# Fitting a helical minibinder to a Rhizobiaceae thioesterase

The surface this binder covers on a Rhizobiaceae thioesterase runs from a loop and short helices, rich in polar and acidic side chains, across greasy strands to a loop bearing arginine and proline. The binder, 71 residues long, lays two helices and their connecting loop over it.

Target: MTERRPTERRQAFAWFTAVSLRWNDIDIFGHVNNARYYEFFDSTVLGFLHQKELGLGRDGGAMVVVENGCRFHREIIFTDRLEMGLRVESIGTSSVRYRLAAFLNGSDEATADGHFIHVFLDAASKRPAPFPASLRAHLESIMTLPASGVAHG

Starting binder: MSENQEEYLLLKRKFDNSLSVHDDAGKKVLDKIENGEEPKEENLEVVLMMTKALRKIAKRMSELQEAIAAE

The predicted pose of the binder on its target:
Amino acid sequence: MTERRPTERRQAFAWFTAVSLRWNDIDIFGHVNNARYYEFFDSTVLGFLHQKELGLGRDGGAMVVVENGCRFHREIIFTDRLEMGLRVESIGTSSVRYRLAAFLNGSDEATADGHFIHVFLDAASKRPAPFPASLRAHLESIMTLPASGVAHG
Amino acid sequence: MSENQEEYLLLKRKFDNSLSVHDDAGKKVLDKIENGEEPKEENLEVVLMMTKALRKIAKRMSELQEAIAAE
């Protein structure tokens, strides 16, 4: 059974980045397509991760997307100013669930929202492994929702 | 409809289908991890392969959008 999620609001997010829209971000149908939103989400998460030297890369391990989803509430036009908001919704030993939302023109209500789930893969084994301490701390720094039910271990 | 527009529509469908395949395998990987188990290598391989495919499709779609805009 799936409950409908409320539309995401700006105040629920801990980290933001601006996205520069181009003429070609709007396709021949007048929409920003699903592939473009995937790229927005991916770039937003990567931008956050690259704010710190976390040892990610060829020899340090990798964050791999294993699941994603996106909901669209409103069309974007090329003159819009787009911001992406990011938070960590939950974090496990080797996996993390991000929440992402797109905000237009300073709006407090998201025009699109969704999630990415990353798994940390060890560089040598290429298998899931616990987050390194510095990476985990960085991810935890953007857990902004103190939902009363989330703290149950 | 131009050849570029036709290819764009094909790739739009291909992206969505590839994402479904990716996410199905990724869910199996995640289910194992959440249960403290090792994921099957087959599912990790699908996730990694489809990630590359999705990026390639998205890149080509972006190139086509630029070409169509110049028509």

Every structure and outcome here comes from prediction rather than measurement. Each round makes swaps in the binder and compares the result with the current lead, initially the starting design.

## Round 1: F15->Y, D23->I

In the first helix, F15 rests on target N34, A35 and Y38, and D23 lies against target E67. The variant is predicted to be less able to bind, so the lead stands.

Y15 keeps only target Y38, I23 just grazes target N68, and binder Y8 loses its hydrogen bond to target D27. Thinner contact at both swapped sites may explain the drop.

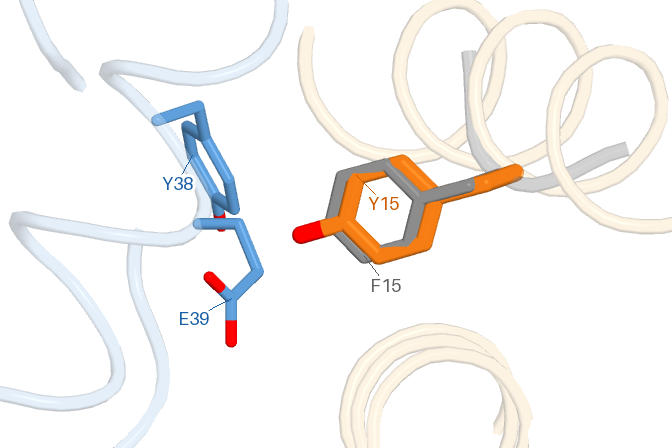
F15->Y near target Y38 and E39, with the old binder laid onto the new pose; close-ups show old side chains in gray, new ones in orange and target residues in blue. These views use one predicted model apiece and draw its polar contacts as dashes; the text follows the consensus of the predictions, so the two can differ.

## Round 2: Y8->D, P39->R, Q65->G

Y8 hydrogen-bonds to target D27 and N33. Loop residue P39 sits on target P128, its backbone bonded to target R127, while Q65 in the second helix bonds to the backbone of target N24. Modelled binding is much weaker, and the swaps are dropped.

No reliable pose emerges. Plausibly, D8 repels target D27 and R39 repels target R127, while glycine removes a side chain and destabilizes a helix.

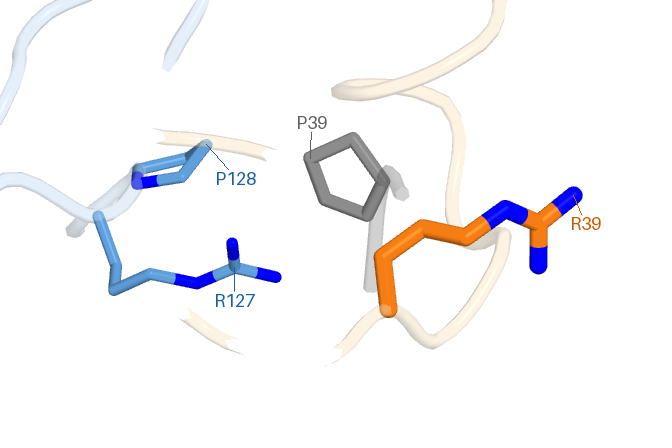
P39->R near target R127 and P128, with the variant laid onto the earlier design's pose.

## Round 3: F15->Y, D16->W, Q65->F

F15 covers target N34, A35 and Y38, D16 hydrogen-bonds to target N34, and Q65 bonds to the target N24 backbone. The computed outcome is strongly negative, leaving the lead unchanged.

Y15 keeps its neighbors this time, but W16 scarcely reaches target N34. F65 spreads over target W23, N24 and I26 through I28, while binder L54 and M61 lose their contacts. The bulky rings may disturb how the helices sit.

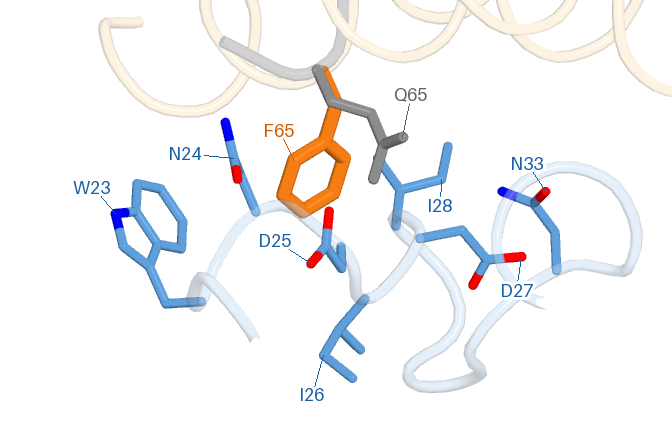
Q65->F beside target W23 through I28 and N33.

## Round 4: A58->L, Q65->K

A58, in the second helix, touches only target E39, and Q65 has its bond to the target N24 backbone. The model says this pair likely enhances binding, and it becomes the current lead.

L58 reaches target A35, Y38 and E39, apparently filling space that alanine leaves open. K65 keeps the backbone bond and adds a salt bridge to target D25, though it sits near the like-charged target R36. Either swap could supply the gain.

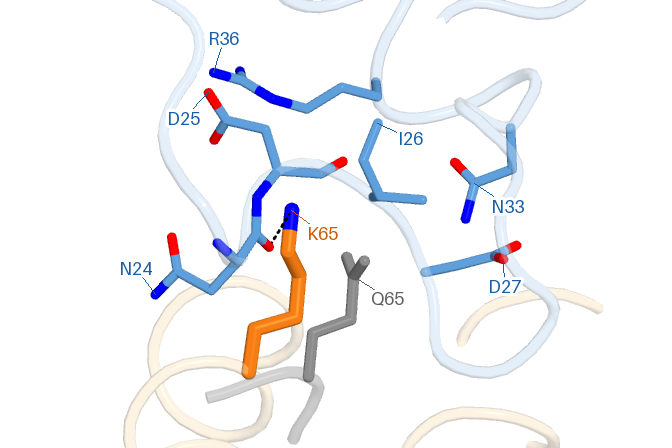
Q65->K beside target N24 through D27, N33 and R36.

## Round 5: D23->S, R55->V

In the current lead, D23 hydrogen-bonds to target N68, and R55 forms a salt bridge with target D42. Predicted binding is badly impaired, so neither swap stays.

The model cannot place this variant with confidence. Valine cannot make the salt bridge and serine may be too short to reach its partner, so two polar anchors probably go at once.

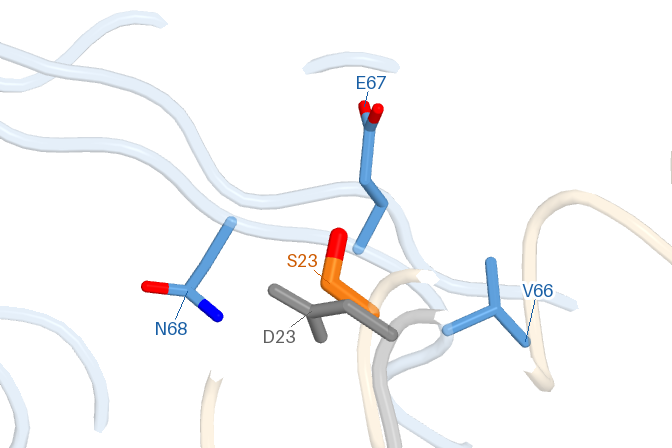
D23->S near target V66, E67 and N68, with the variant laid onto the earlier design's pose.

## Round 6: L19->S, I33->M, L44->Y

L19 lies on target Y38 and N68, I33 on target V119 and P128, and L44 against target R127. The variant probably binds far worse, by the model's estimate, and is set aside.

M33 keeps its partners and adds target S94, and Y44 hydrogen-bonds to target R127. S19, however, loses target Y38 and only brushes target N68. That missing hydrophobic cover is a reasonable suspect, though it is not tested alone.

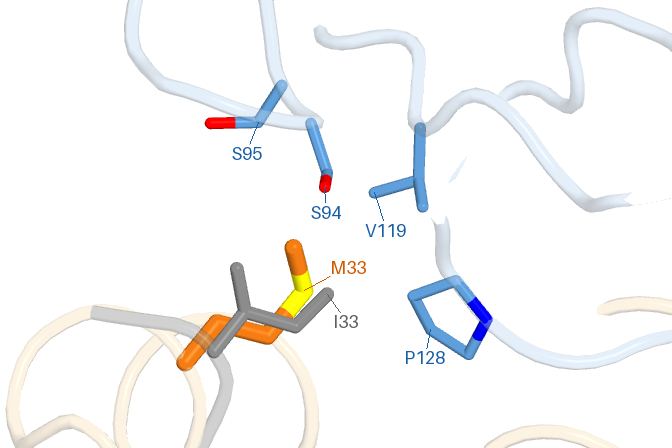
I33->M among target S94, S95, V119 and P128.

## Round 7: E38->S, L44->N

Both residues address target R127, E38 through a salt bridge from the loop and L44 through packing. The variant is predicted to be much less able to bind, and the lead holds.

S38 hardly meets the arginine, and N44 has no lasting target contact. Losing both the complementary charge and the nonpolar support likely loosens this end of the interface.

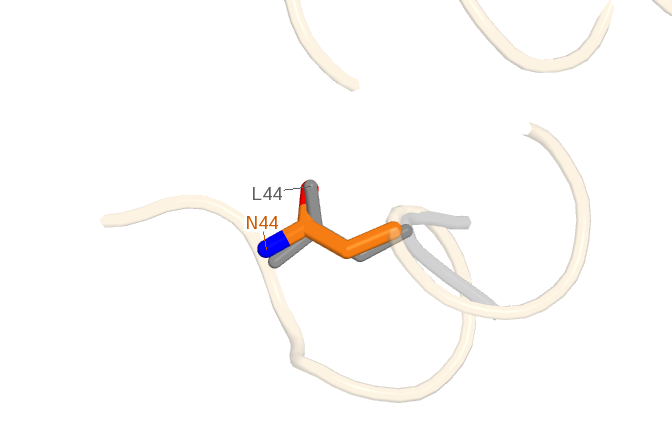
L44->N, with the old binder laid onto the new pose and no target residue close enough to be drawn.

## Round 8: L58->Y, I68->V

L58 sits on target A35, Y38 and E39, while I68, near the binder's tail, touches target I28. Modelled binding is about as strong as the current lead's, which stays in place.

Y58 gives up target A35 but gains packing and a hydrogen bond with target D42, which may be an even trade. The smaller V68 still reaches target I28.

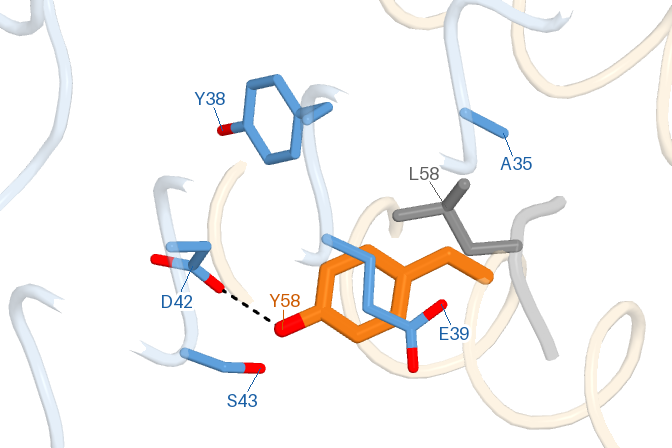
L58->Y among target A35, Y38, E39, D42 and S43.

## Round 9: L44->M, L58->F

L44 leans on target R127, and L58 on target A35, Y38 and E39. The computed outcome is negative, and both leucines remain.

M44 shifts to target L121, F58 trades target Y38 for R36, and binder K65 loses its salt bridge. Ring size alone seems an unlikely cause, since tyrosine was tolerated at 58. Phenylalanine's lack of a hydroxyl could matter, as could the change at 44.

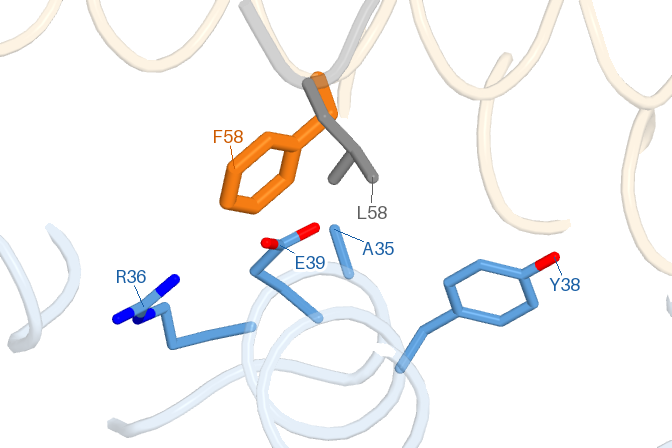
L58->F among target A35, R36, Y38 and E39.

## Round 10: H22->L, P39->V, K65->R

H22 rests on target V65 and V66 and hydrogen-bonds to the former's backbone. P39 meets target R127 and P128, and K65 engages target N24 and D25. According to the model, these swaps likely diminish binding sharply, so none is kept.

There is no trustworthy pose to inspect. Leucine cannot reproduce histidine's side-chain bond, valine may relax the loop, and arginine could crowd target R36, but their effects cannot be separated.

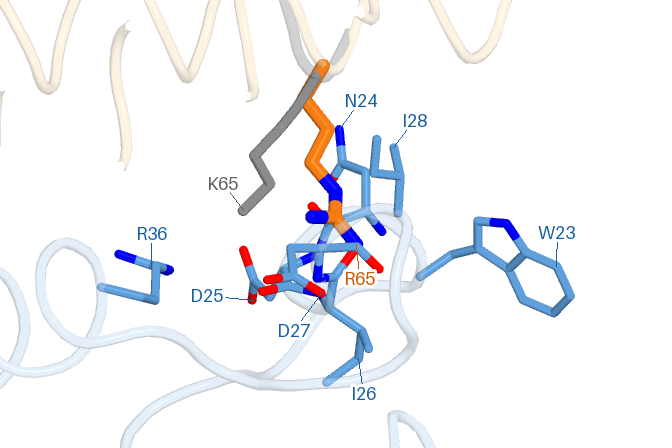
K65->R near target W23 through I28 and R36, with the variant laid onto the earlier design's pose.

## Round 11: L9->V, D23->N

L9 touches target I28 and F29, and D23 hydrogen-bonds to target N68. Predicted binding is roughly preserved, and the lead is unchanged.

V9 keeps only target F29. N23 lies against target E67 and bonds to the target N68 backbone, while binder K65 loses its salt bridge. A neutral amide should suit the neighboring glutamate better than an acid does, so gains and losses may cancel.

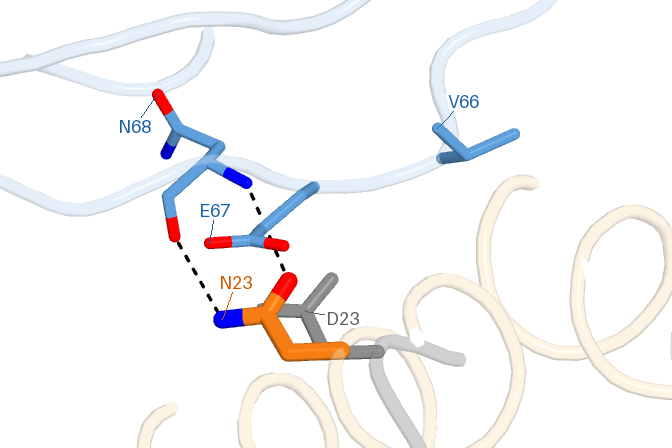
D23->N beside target V66, E67 and N68.

## Round 12: I33->R, P39->A, L58->V

I33 covers target V119 and P128, P39 meets target R127 and P128, and L58 spans target A35, Y38 and E39. The variant is expected to bind far worse and is discarded.

Its placement on the target is uncertain. Arginine brings charge to a greasy patch, alanine removes the loop's rigid ring, and valine shortens the reach from 58. Any of these could contribute.

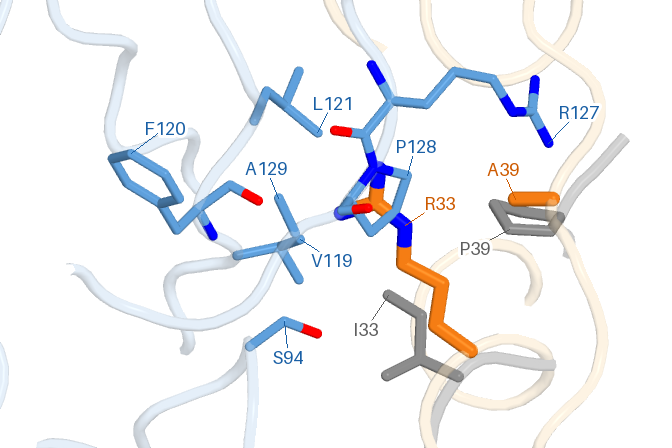
I33->R and P39->A near target S94, V119, L121, R127 and P128, with the variant laid onto the earlier design's pose.

## Round 13: Q5->K, D23->N, K65->M

Q5 touches target I28, and D23 bonds to target N68. K65 engages target N24 and D25, with target R36 close by. The variant is predicted to be better able to bind, and all three swaps enter the current lead.

K5 still touches target I28, and N23 repeats its round 11 contacts. M65 packs against target N24, D27 and I28, giving up lysine's polar bonds but also its possible repulsion from target R36. That arginine now hydrogen-bonds to the backbone of binder L58. A flexible, neutral chain may suit position 65, though no swap can claim the gain alone.

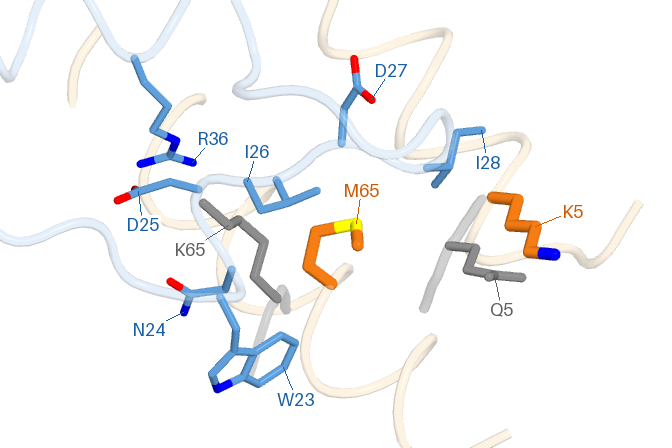
K65->M and Q5->K, shown with target W23 through I28 and R36.

## Round 14: L48->G, S62->Y

In the second helix, L48 rests on target V64, and S62 hydrogen-bonds to target R36. Modelled binding is weaker than the current lead's, so both swaps go.

G48 makes no consistent contact. Y62 lies against target R22, N24 and R36, but the bonds to that last arginine from binder positions 58 and 62 vanish. The added surface apparently fails to repay those losses and the missing leucine.

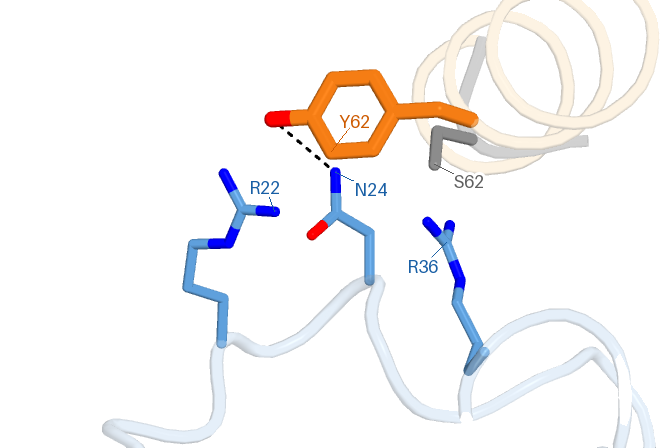
S62->Y beside target R22, N24 and R36.

## Round 15: L30->I, E41->A

L30 sits on target V66 and I117, while E41 only skims target R127. The computed outcome is essentially flat, and the lead stays.

I30 covers the same residues, as suits a hydrophobe of equal size. A41 has no stable contact, and binder P39 loses its backbone bond to target R127, seemingly at little net cost.

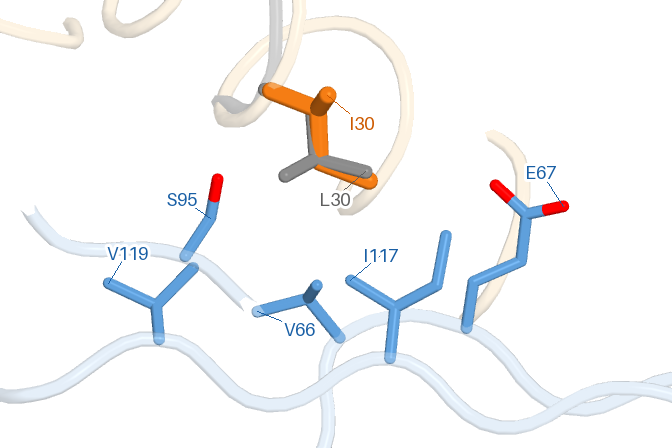
L30->I among target V66, E67, S95, I117 and V119.

## Round 16: L30->F, I33->E

These first-helix residues cover a hydrophobic patch, L30 on target V66 and I117, and I33 on target V119 and P128. The model says the pair likely diminishes binding, and it is not carried forward.

F30 keeps target I117 but exchanges V66 for S95. E33 leaves its greasy partners to hydrogen-bond with target S94 and S95. Those exposed bonds compete with water and probably cannot replace the lost packing.

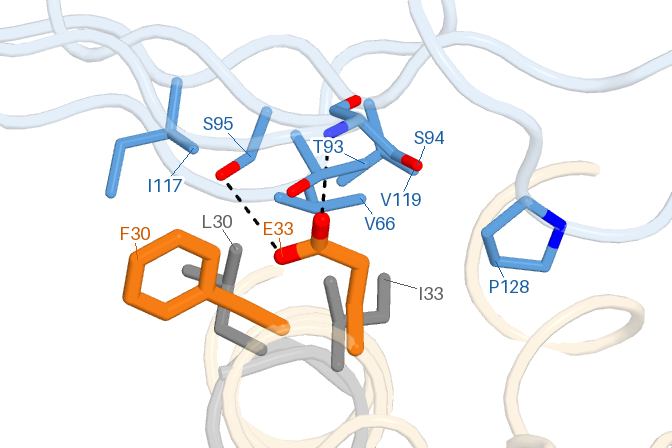
I33->E and L30->F among target V66, S94, S95, I117, V119 and P128.

## Round 17: N23->S, L58->A

N23 touches target E67 and bonds to the target N68 backbone. L58 contacts target A35, R36, Y38 and E39. Predicted binding is severely impaired, and the lead stands.

S23 barely reaches target E67, A58 retains only target E39, and binder S62 loses its bond to target R36. Both side chains seem too short for their sites, though their shares of the loss are unknown.

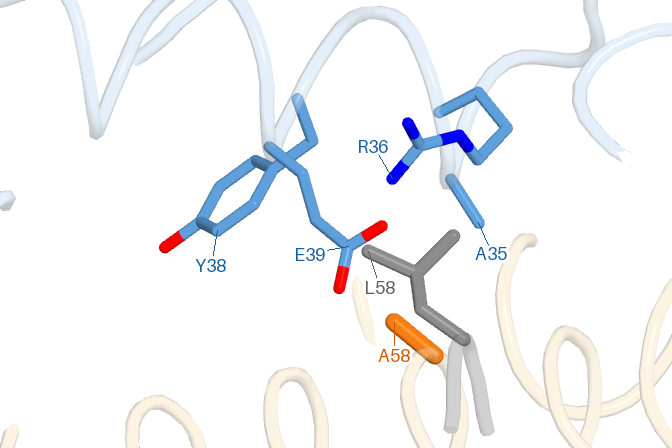
L58->A beside target A35, R36, Y38 and E39.

## The final design

The best design is the one from round 13, which differs from the start by Q5->K, D23->N, A58->L and Q65->M. It is predicted to bind better than the starting binder, with a confidently modelled interface.

Final binder: MSENKEEYLLLKRKFDNSLSVHNDAGKKVLDKIENGEEPKEENLEVVLMMTKALRKILKRMSELMEAIAAE

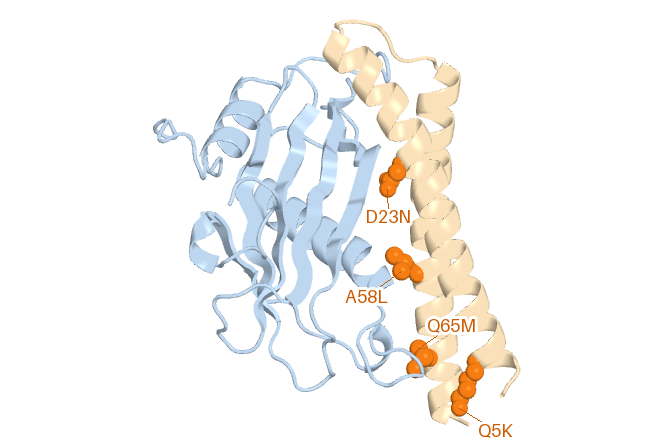
The final complex, with the target in pale blue, the binder in pale orange and side chains that differ from the start as orange spheres.

## What this target wants

Since the swaps always came in groups, preferences at single positions are inferences. The predictions favor hydrophobic cover on the target's helix around A35 and Y38, supplied by binder F15, L19 and L58, with tyrosine apparently tolerated at 58. Over the target's strands and P128, they favor aliphatic side chains: leucine or isoleucine at binder position 30, isoleucine at 33 and leucine at 48.

Among polar contacts, they favor binder H22 and N23 bonding to the backbone at target V65 and N68, Y8 bonding to target N33, and S62 to target R36. The lead also keeps salt bridges from binder K12, E38 and R55 to target D27, R127 and D42, with P39 shaping the binder's loop. At binder position 65, methionine and lysine each appear in an improved design, whereas glycine, phenylalanine and arginine appear only in much poorer ones.

The predictions argue against putting charge at binder position 33, replacing P39, or shrinking the side chains at 19, 23, 38, 48, 55 and 58. Extra bulk or new hydrogen bonds look like poor bargains when they displace packing that already fits.